The target is a bacterial DUF559 domain-containing protein.

Target sequence: MDIGRARTLRKHLTEAEQRLWQELKRRQLAGMKFRRQQLIGPFIVDFVCFERRVIVEVDGGQYAEQSQYDADRTRWLEAQGYRVLRFWNNEVLAQTDAVAQAILECVDRRV

Starting nanobody, numbered sequentially along the chain: EVQLVESGGGVVQPGGSLRLSCVASRIDFSRYQMAWYRQTPGNQRDWLATITPGGITIYADSVKGRFTVSRDNAKNTVYLQMNSLRPEDTALYYCRDLNTDYWGQGTLVTVSS

Structure prediction before any mutation:
């Protein structure tokens, strides 16, 4: 996996990724520090909060056959202690606040 | 191994209602986002709705206000209540979570007078 390509990919964020980033940046979502397009092992993830061990992926289309899902990648990230949440681009664009709330509920404090 | 069984499809008149069910064989079902999709012949499976483990729902514009997704974690089941059905809702309906690559056979909904 090429780290230099990760930086290039960040400059080509989709509209949905940009929209969600506006909700996650600057610790706006319950004080969580999210980072974009981070390398974790051999994989680049869309968003991660290392402190809470949550990864958020915004998948490229509304059509299931266009999913970038990779079972081995997901299993590996989960084995490292991360919870992986996935949303479609149009989920994010249509209801950004609901997606942000879902992320918060996933990583909610104790209980 | 994950298996998904959709049911509740049938023939209904325009303006009518149907409730679809999806039973998932998955350990710790309560931890997973679940989603509904539909497919017409020759086309890809179009996303309709998502429900999170905590019950937050998200809808595609095409069905918002007409369809309601819910879940019963004790039964490993997700539901899609479909109201005000239109002929363009005719499709094969599927459920799935985004963290698997498994599909069931789907359940057919036909909206016809």
């Amino acid at each position: 996996m090429d780290i230099g390509r990760a930086r290039t990919l960040r400059k080509h964020l989709t509209e949905a990724e940009q929209r969600l980033w506006q909700e996650l940046k600057r610790r706006q979502l319950a004080g969580m520090k999210f980072r974009r397009q981070q390398l974790i092992g051999p994989f680049i993830v869309d968003f991660v909060c290392f402190e809470r061990r949550v990864i958020v992926e915004v998948d490229g289309g509304q059509y299931a056959e266009q999913s970038q899902y990779d079972a081995d990648r997901t299993r590996w990230l989960e084995a490292q202690g991360y919870r992986v949440l996935r949303f479609w681009n149009n989920e994010v664009l249509a209801q950004t606040d609901a997606v942000a709330q879902a992320i918060l509920e996933c990583v909610d404090r104790r209980v | 191994e994950v298996q998904l069984v959709e049911s509740g499809g049938g023939v209904v008149q325009p303006g009518g209602s149907l409730r679809l069910s999806c039973v998932a064989s998955r350990i710790d079902f309560s931890r997973y986002q679940m989603a509904w999709y539909r497919q017409t012949p020759g086309n890809q499976r179009d996303w309709l709705a998502t429900i999170t483990p905590g019950g937050i729902t998200i809808y595609a514009d095409s069905v918002k206000g007409r369809f309601t997704v819910s879940r019963d974690n004790a039964k490993n089941t997700v539901y899609l209540q479909m109201n005000s059905l239109r002929p363009e809702d005719t499709a094969l309906y599927y459920c799935r979570d985004l963290n698997t690559d498994y599909w069931g056979q789907g359940t057919l909904v036909t909206v016809s007078s």

All structures and outcomes here are model predictions rather than experimental results.

## Variant 1

I56R + L98F is predicted to be damaging, and the model finds no reliable binding mode. In the starting nanobody, the current lead, CDR2 Ile56 lies against target Gln101, Ala102 and Glu105. Arginine may fit that helical surface poorly, though the added bulk at CDR3 position 98 could also be responsible.

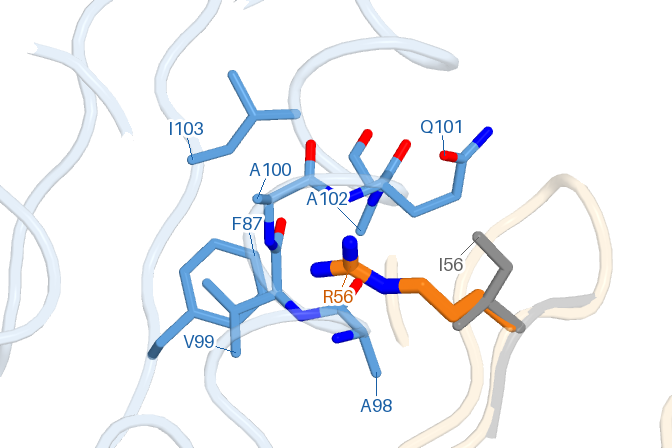
I56R overlaid on the lead's pose near target Gln101 and Ala102, with the old side chain gray, the new one orange and target residues blue. Throughout, dashed lines are the polar contacts of just the one model drawn; the description keeps to bonds found in a majority of the models.

## Variant 2

Y32S + L98K + N99S is predicted to be damaging, leaving the pose uncertain. Binder Tyr32 and Leu98 touch the target little, if at all, but Asn99 hydrogen-bonds to the backbone of target Val84 and rests against Arg86. Serine may be too short to replace it.

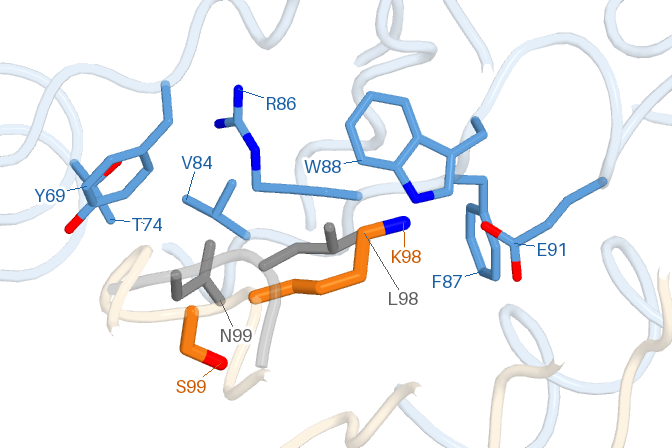
N99S and L98K overlaid on the lead's pose near target Val84, Arg86 and Glu91.

## Variant 3

The prediction for Y59F + L98E is damaging, with no dependable pose. Binder Tyr59 bonds to target Gln95 through its backbone, which phenylalanine retains. Glutamate at 98 is the likelier problem, since it brings negative charge near target Glu91.

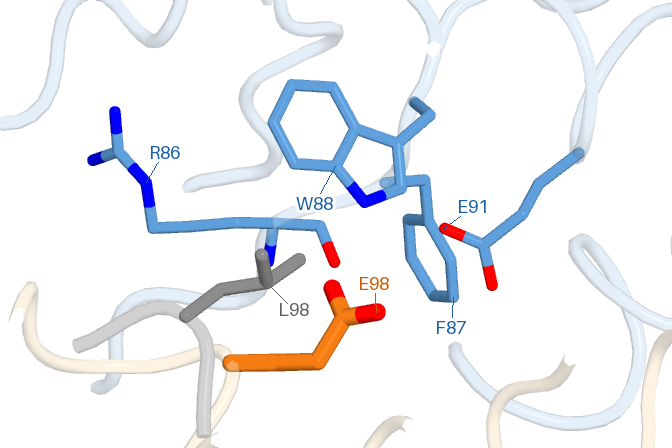
L98E overlaid on the lead's pose near target Arg86 and Glu91.

## Variant 4

R31D + Y59H + R96T is also predicted to be damaging. Aspartate should relieve the repulsion between binder Arg31 and target Arg83, yet docking becomes uncertain. Binder Tyr59 makes a backbone bond and Arg96 only grazes target Ala64, so the contacts offer no clear explanation.

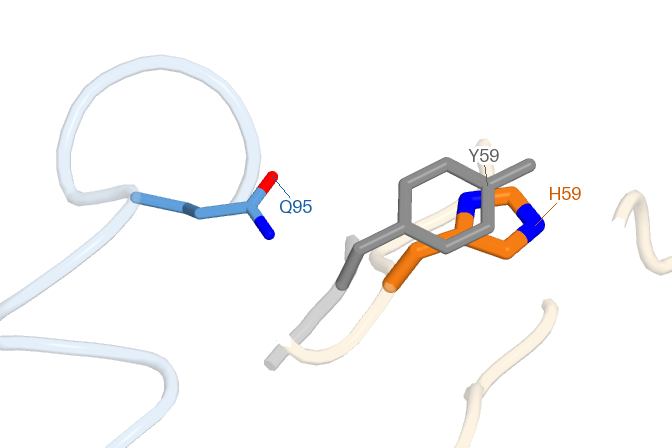
Y59H beside target Gln95.

## Variant 5

R31H + G54D is predicted to be damaging and yields no convincing complex. Binder Gly54 skims target Glu105, so aspartate may introduce a new repulsion even as histidine eases the one with target Arg83.

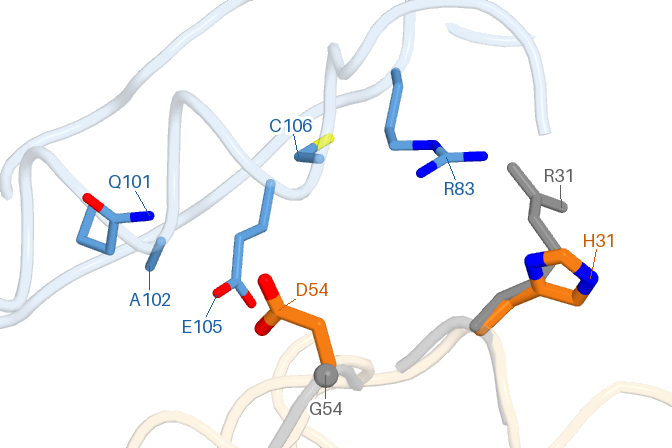
R31H and G54D overlaid on the lead's pose near target Arg83 and Glu105.

## Variant 6

For T52E + L98V, the predicted effect is damaging, and the pose is unresolved. Binder Thr52 sits against target Ala102, whose methyl group cannot compensate a charge. Glutamate probably suits this spot poorly, although the shortened side chain at 98 may contribute.

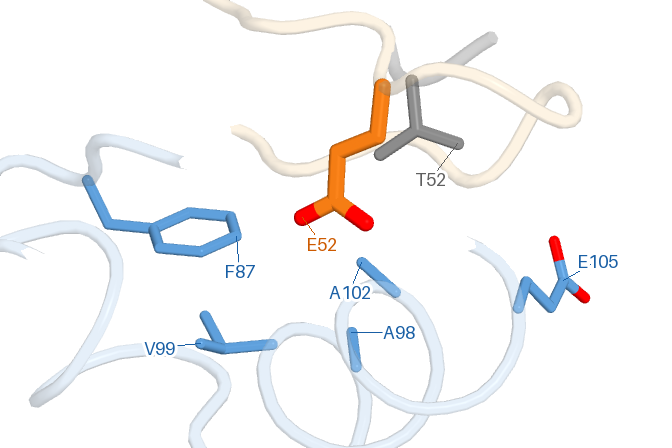
T52E overlaid on the lead's pose near target Ala102 and Glu105.

## Variant 7

L98E + T100R is predicted to be damaging, without a trustworthy pose. Binder Thr100 only brushes target Tyr69, so little contact is at stake there. Glutamate at 98 recurs from variant 3, strengthening the suspicion that an acid is unwelcome.

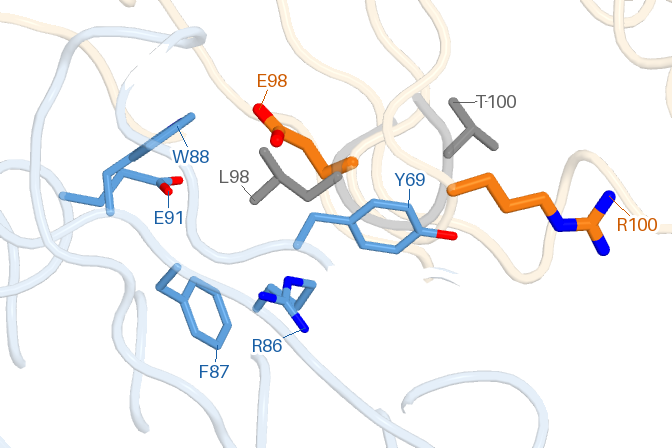
L98E and T100R overlaid on the lead's pose near target Tyr69, Arg86 and Glu91.

## Variant 8

N99S + T100I is predicted to be damaging, and the nanobody has no settled placement. As in variant 2, serine may leave a gap where binder Asn99 meets target Val84 and Arg86, though isoleucine's effect cannot be separated out.

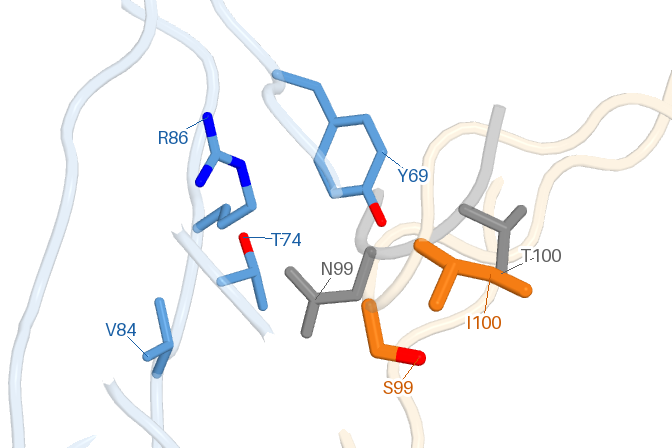
N99S and T100I overlaid on the lead's pose near target Tyr69, Val84 and Arg86.

## Variant 9

Together, Y59G + R96G + N99D are predicted to be damaging, with docking unresolved. The glycines may loosen the binder's loops, while aspartate lacks the amide hydrogens that binder Asn99 offers the backbone of target Val84.

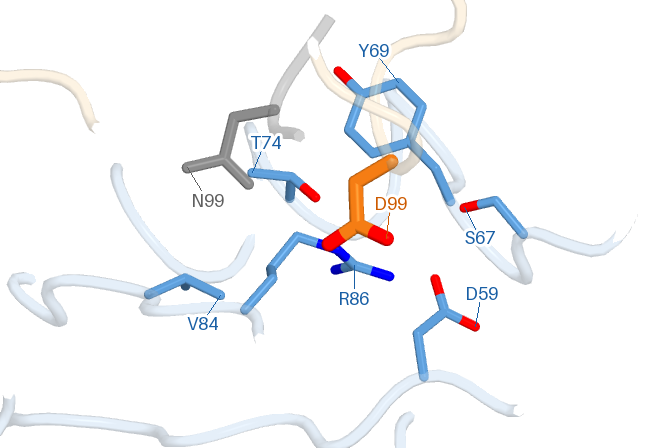
N99D overlaid on the lead's pose near target Val84 and Arg86.

## Variant 10

T50L + L98N + N99R is predicted to be damaging, and no credible pose emerges. Leucine cannot reproduce the hydrogen bond from binder Thr50 to target Glu91, and arginine at 99 would face the like charge of target Arg86. Either could matter.

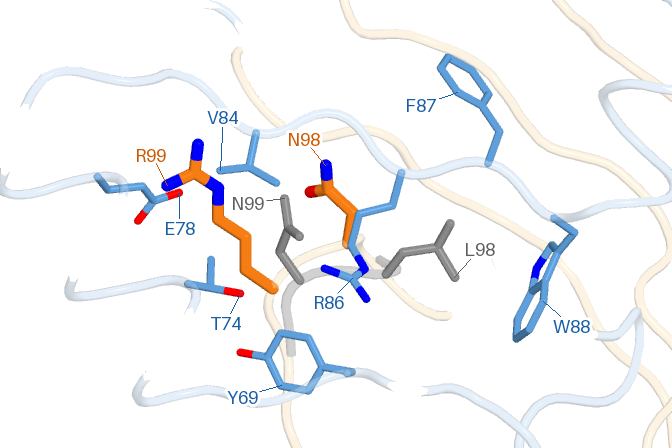
N99R and L98N overlaid on the lead's pose near target Val84 and Arg86.

## Variant 11

I56L + T57K comes out as damaging in the prediction, with an uncertain pose. Leucine keeps the hydrophobicity of binder Ile56 but changes its shape against the target helix. Lysine adds length and charge where binder Thr57 grazes target Gln95 and Ala98. The cause remains unclear.

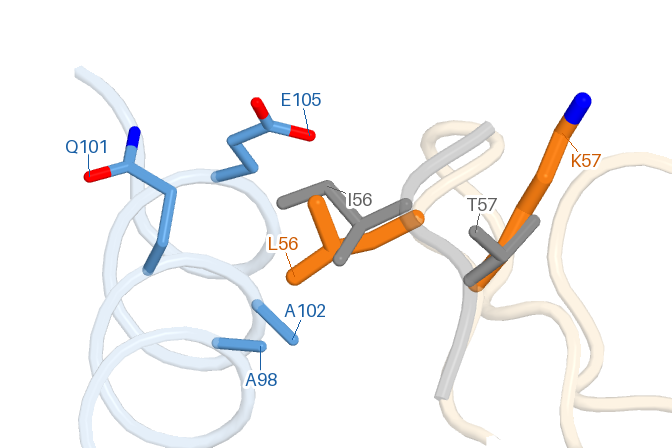
I56L and T57K overlaid on the lead's pose near target Ala98, Gln101 and Ala102.

## Variant 12

I56R + Y59R is predicted to be damaging and gives no reliable complex. Arginine at binder position 56 could in principle pair with target Glu105, but this result and variant 1 suggest that compact packing on Ala102 matters more.

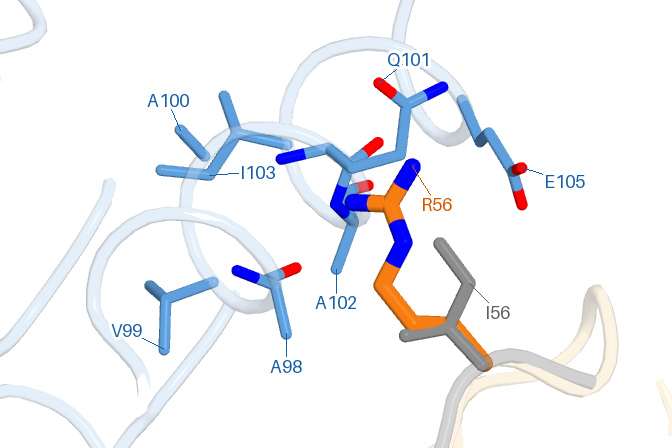
I56R overlaid on the lead's pose near target Ala102 and Glu105.

## Variant 13

The model predicts Q33N + D101P to be damaging and cannot settle on a pose. CDR1 Gln33 lies on target Leu85 and bonds to the Arg86 backbone, which the shorter asparagine may not reach. Proline could also distort CDR3 where binder Asp101 meets target Tyr69.

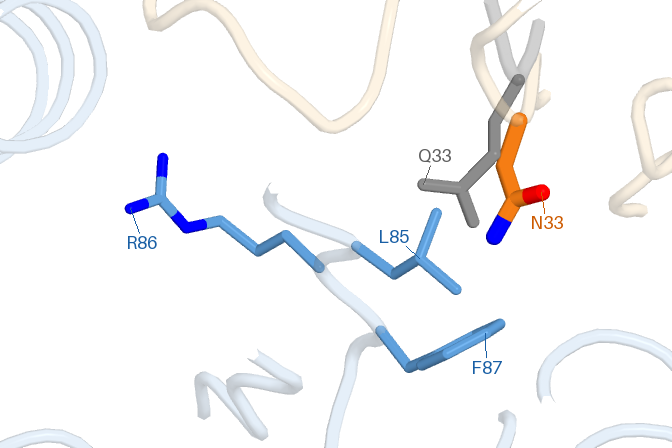
Q33N beside target Leu85 and Arg86.

## Variant 14

I56W + N99D is predicted to be damaging, leaving the binding mode undefined. Tryptophan may be too bulky against target Gln101 and Ala102, and aspartate again removes the side-chain donor facing target Val84. The starting nanobody remains the current lead.

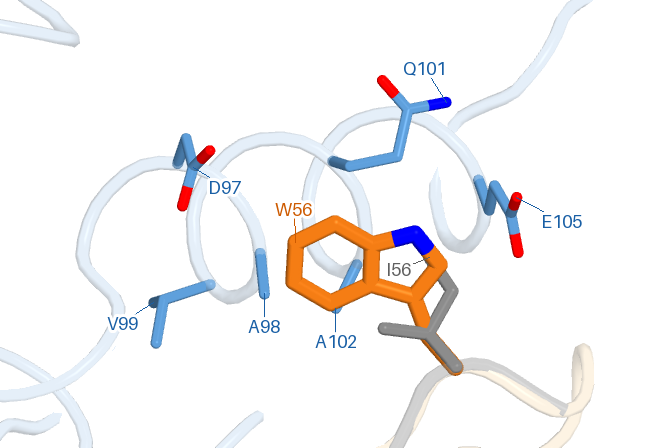
I56W overlaid on the lead's pose near target Gln101, Ala102 and Glu105.

## Variant 15

G54S + L98K is predicted to be strongly advantageous and becomes the current lead. Both binder positions previously made only glancing contact. Ser54 now hydrogen-bonds to target Glu105. Lys98 forms a salt bridge with target Glu91, lies along Arg86 and bonds to its backbone.

Each mutation gives a target glutamate a complementary partner, which plausibly explains the gain, though their shares are unknown. Lys98 also appears in variant 2, so its effect evidently depends on the accompanying mutations.

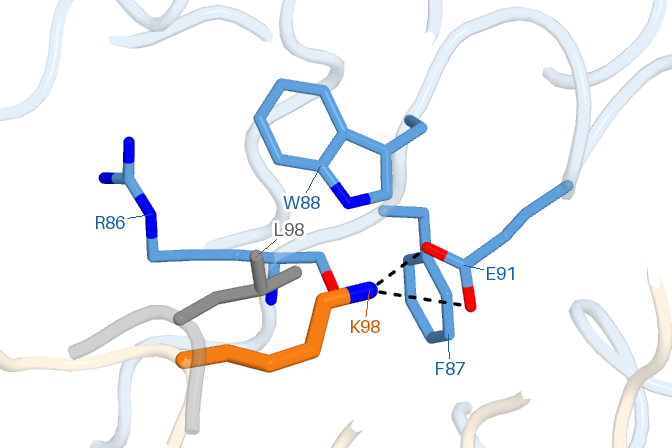
L98K beside target Arg86, Trp88 and Glu91.

## Variant 16

T52V + I58F + N99V is predicted to be advantageous, and all three mutations are carried forward. Binder Val52 sits firmly on target Ala102, which threonine only grazes in the previous lead. Phe58 keeps isoleucine's contacts with target Phe87, Glu91, Gln95 and Val99 and adds Ala98.

Binder Val99 gives up asparagine's hydrogen bond to target Val84 and instead nestles against Thr74, Val84 and Arg86, so that bond is not essential. Better nonpolar packing probably outweighs this loss and that of framework contacts with target Glu65.

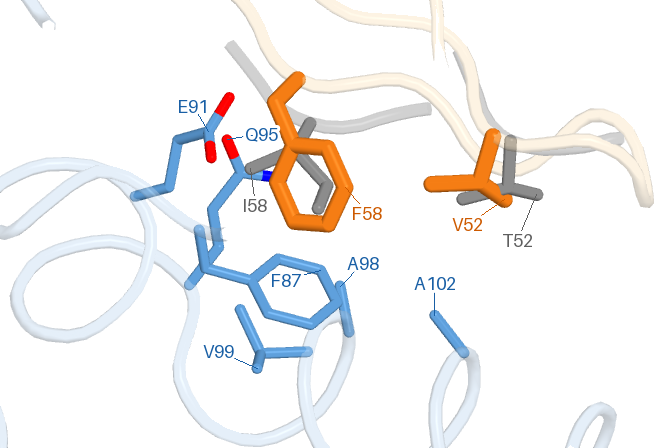
I58F and T52V beside target Phe87, Ala98, Val99 and Ala102.

## Variant 17

K98L + V99S is predicted to be severely damaging, and the current lead stands. Binder Leu98 keeps a backbone bond to target Arg86 but loses the Glu91 salt bridge and the packing on Arg86 and Trp88. Binder Ser99 merely brushes the surface that valine covers, and binder Thr50 loses its bond to target Glu91. Weakening adjacent CDR3 anchors together probably accounts for the size of the drop.

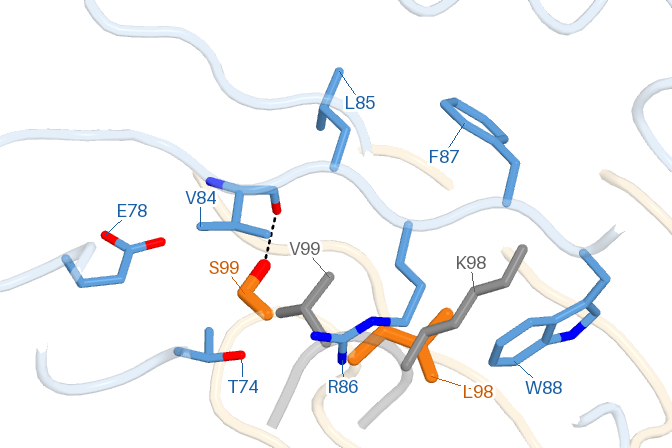
V99S and K98L beside target Thr74, Val84, Arg86 and Trp88.

## Variant 18

Y59F + Y102N is predicted to be advantageous and becomes the current lead. Binder Phe59 grazes target Gln95 just as tyrosine does, while Asn102 gives up a hydrogen bond to target Arg75, so local contacts do not explain the gain.

The effect may be indirect. Binder Gln33 now packs against target Arg86, and binder Val99 and Asp101 engage target Tyr69, although some contacts with target Gln62, Tyr63 and Thr74 disappear.

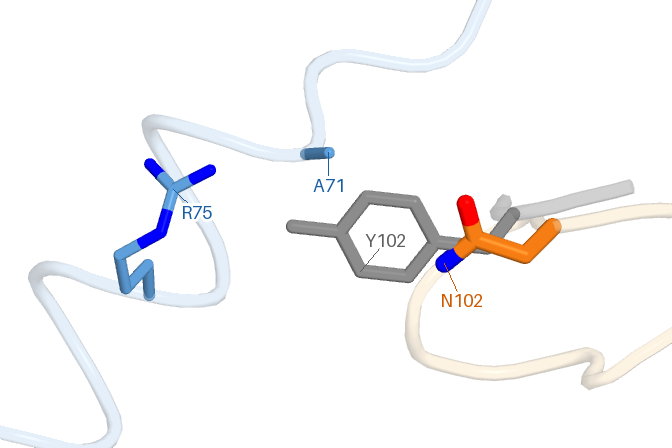
Y102N near target Ala71 and Arg75.

## Variant 19

S54T + D101Y is predicted to be damaging. Binder Thr54 keeps the bond to target Glu105. Binder Tyr101 hydrogen-bonds to target Asp59 and Arg86 and lies against Gln66, Asp70 and Trp88, but sacrifices aspartate's salt bridge with Arg86 and its contact with Tyr69. The backbone bond from binder Val99 to target Tyr69 also goes. Broader contact apparently fails to repay these losses, though threonine's role is not isolated.

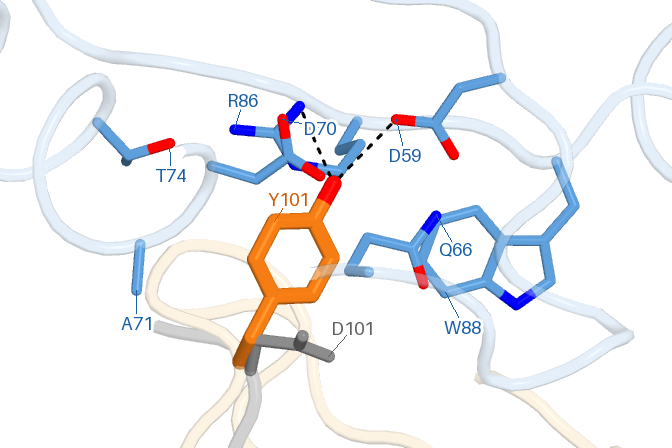
D101Y among target Asp59, Gln66, Asp70, Arg86 and Trp88.

## The final design

Variant 18 is the best overall, carrying T52V + G54S + I58F + Y59F + L98K + N99V + Y102N. It is predicted to be far better than the start, with a confidently modelled interface.

Final sequence: EVQLVESGGGVVQPGGSLRLSCVASRIDFSRYQMAWYRQTPGNQRDWLATIVPSGITFFADSVKGRFTVSRDNAKNTVYLQMNSLRPEDTALYYCRDKVTDNWGQGTLVTVSS

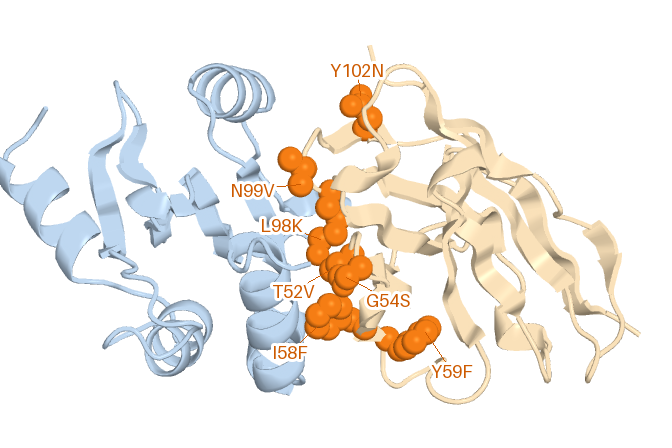
The final complex, with the target pale blue, the binder pale orange and mutated side chains as orange spheres.

## What this target wants

Because every variant combines mutations, individual preferences remain inferences. Around the target strand from Val84 to Trp88, the predictions favor lysine at binder position 98 to reach Glu91, valine at 99 to cover Val84, and aspartate at 101 to pair with Arg86. Binder Gln33 bonds to the strand's backbone, and binder Thr50 gives Glu91 another partner.

Against the target helix from Ala98 to Glu105, they favor nonpolar binder residues, Val52, Ile56 and Phe58, with a small hydroxyl-bearing side chain at 54 for Glu105. Framework Tyr37, Trp47 and Trp103 supply aromatic contact across target Ala64 and Trp88.

The predictions discourage acids at binder positions 52, 54, 98 and 99, serine or arginine at 99, replacing Ile56, and trading the Asp101 salt bridge for a larger contact area.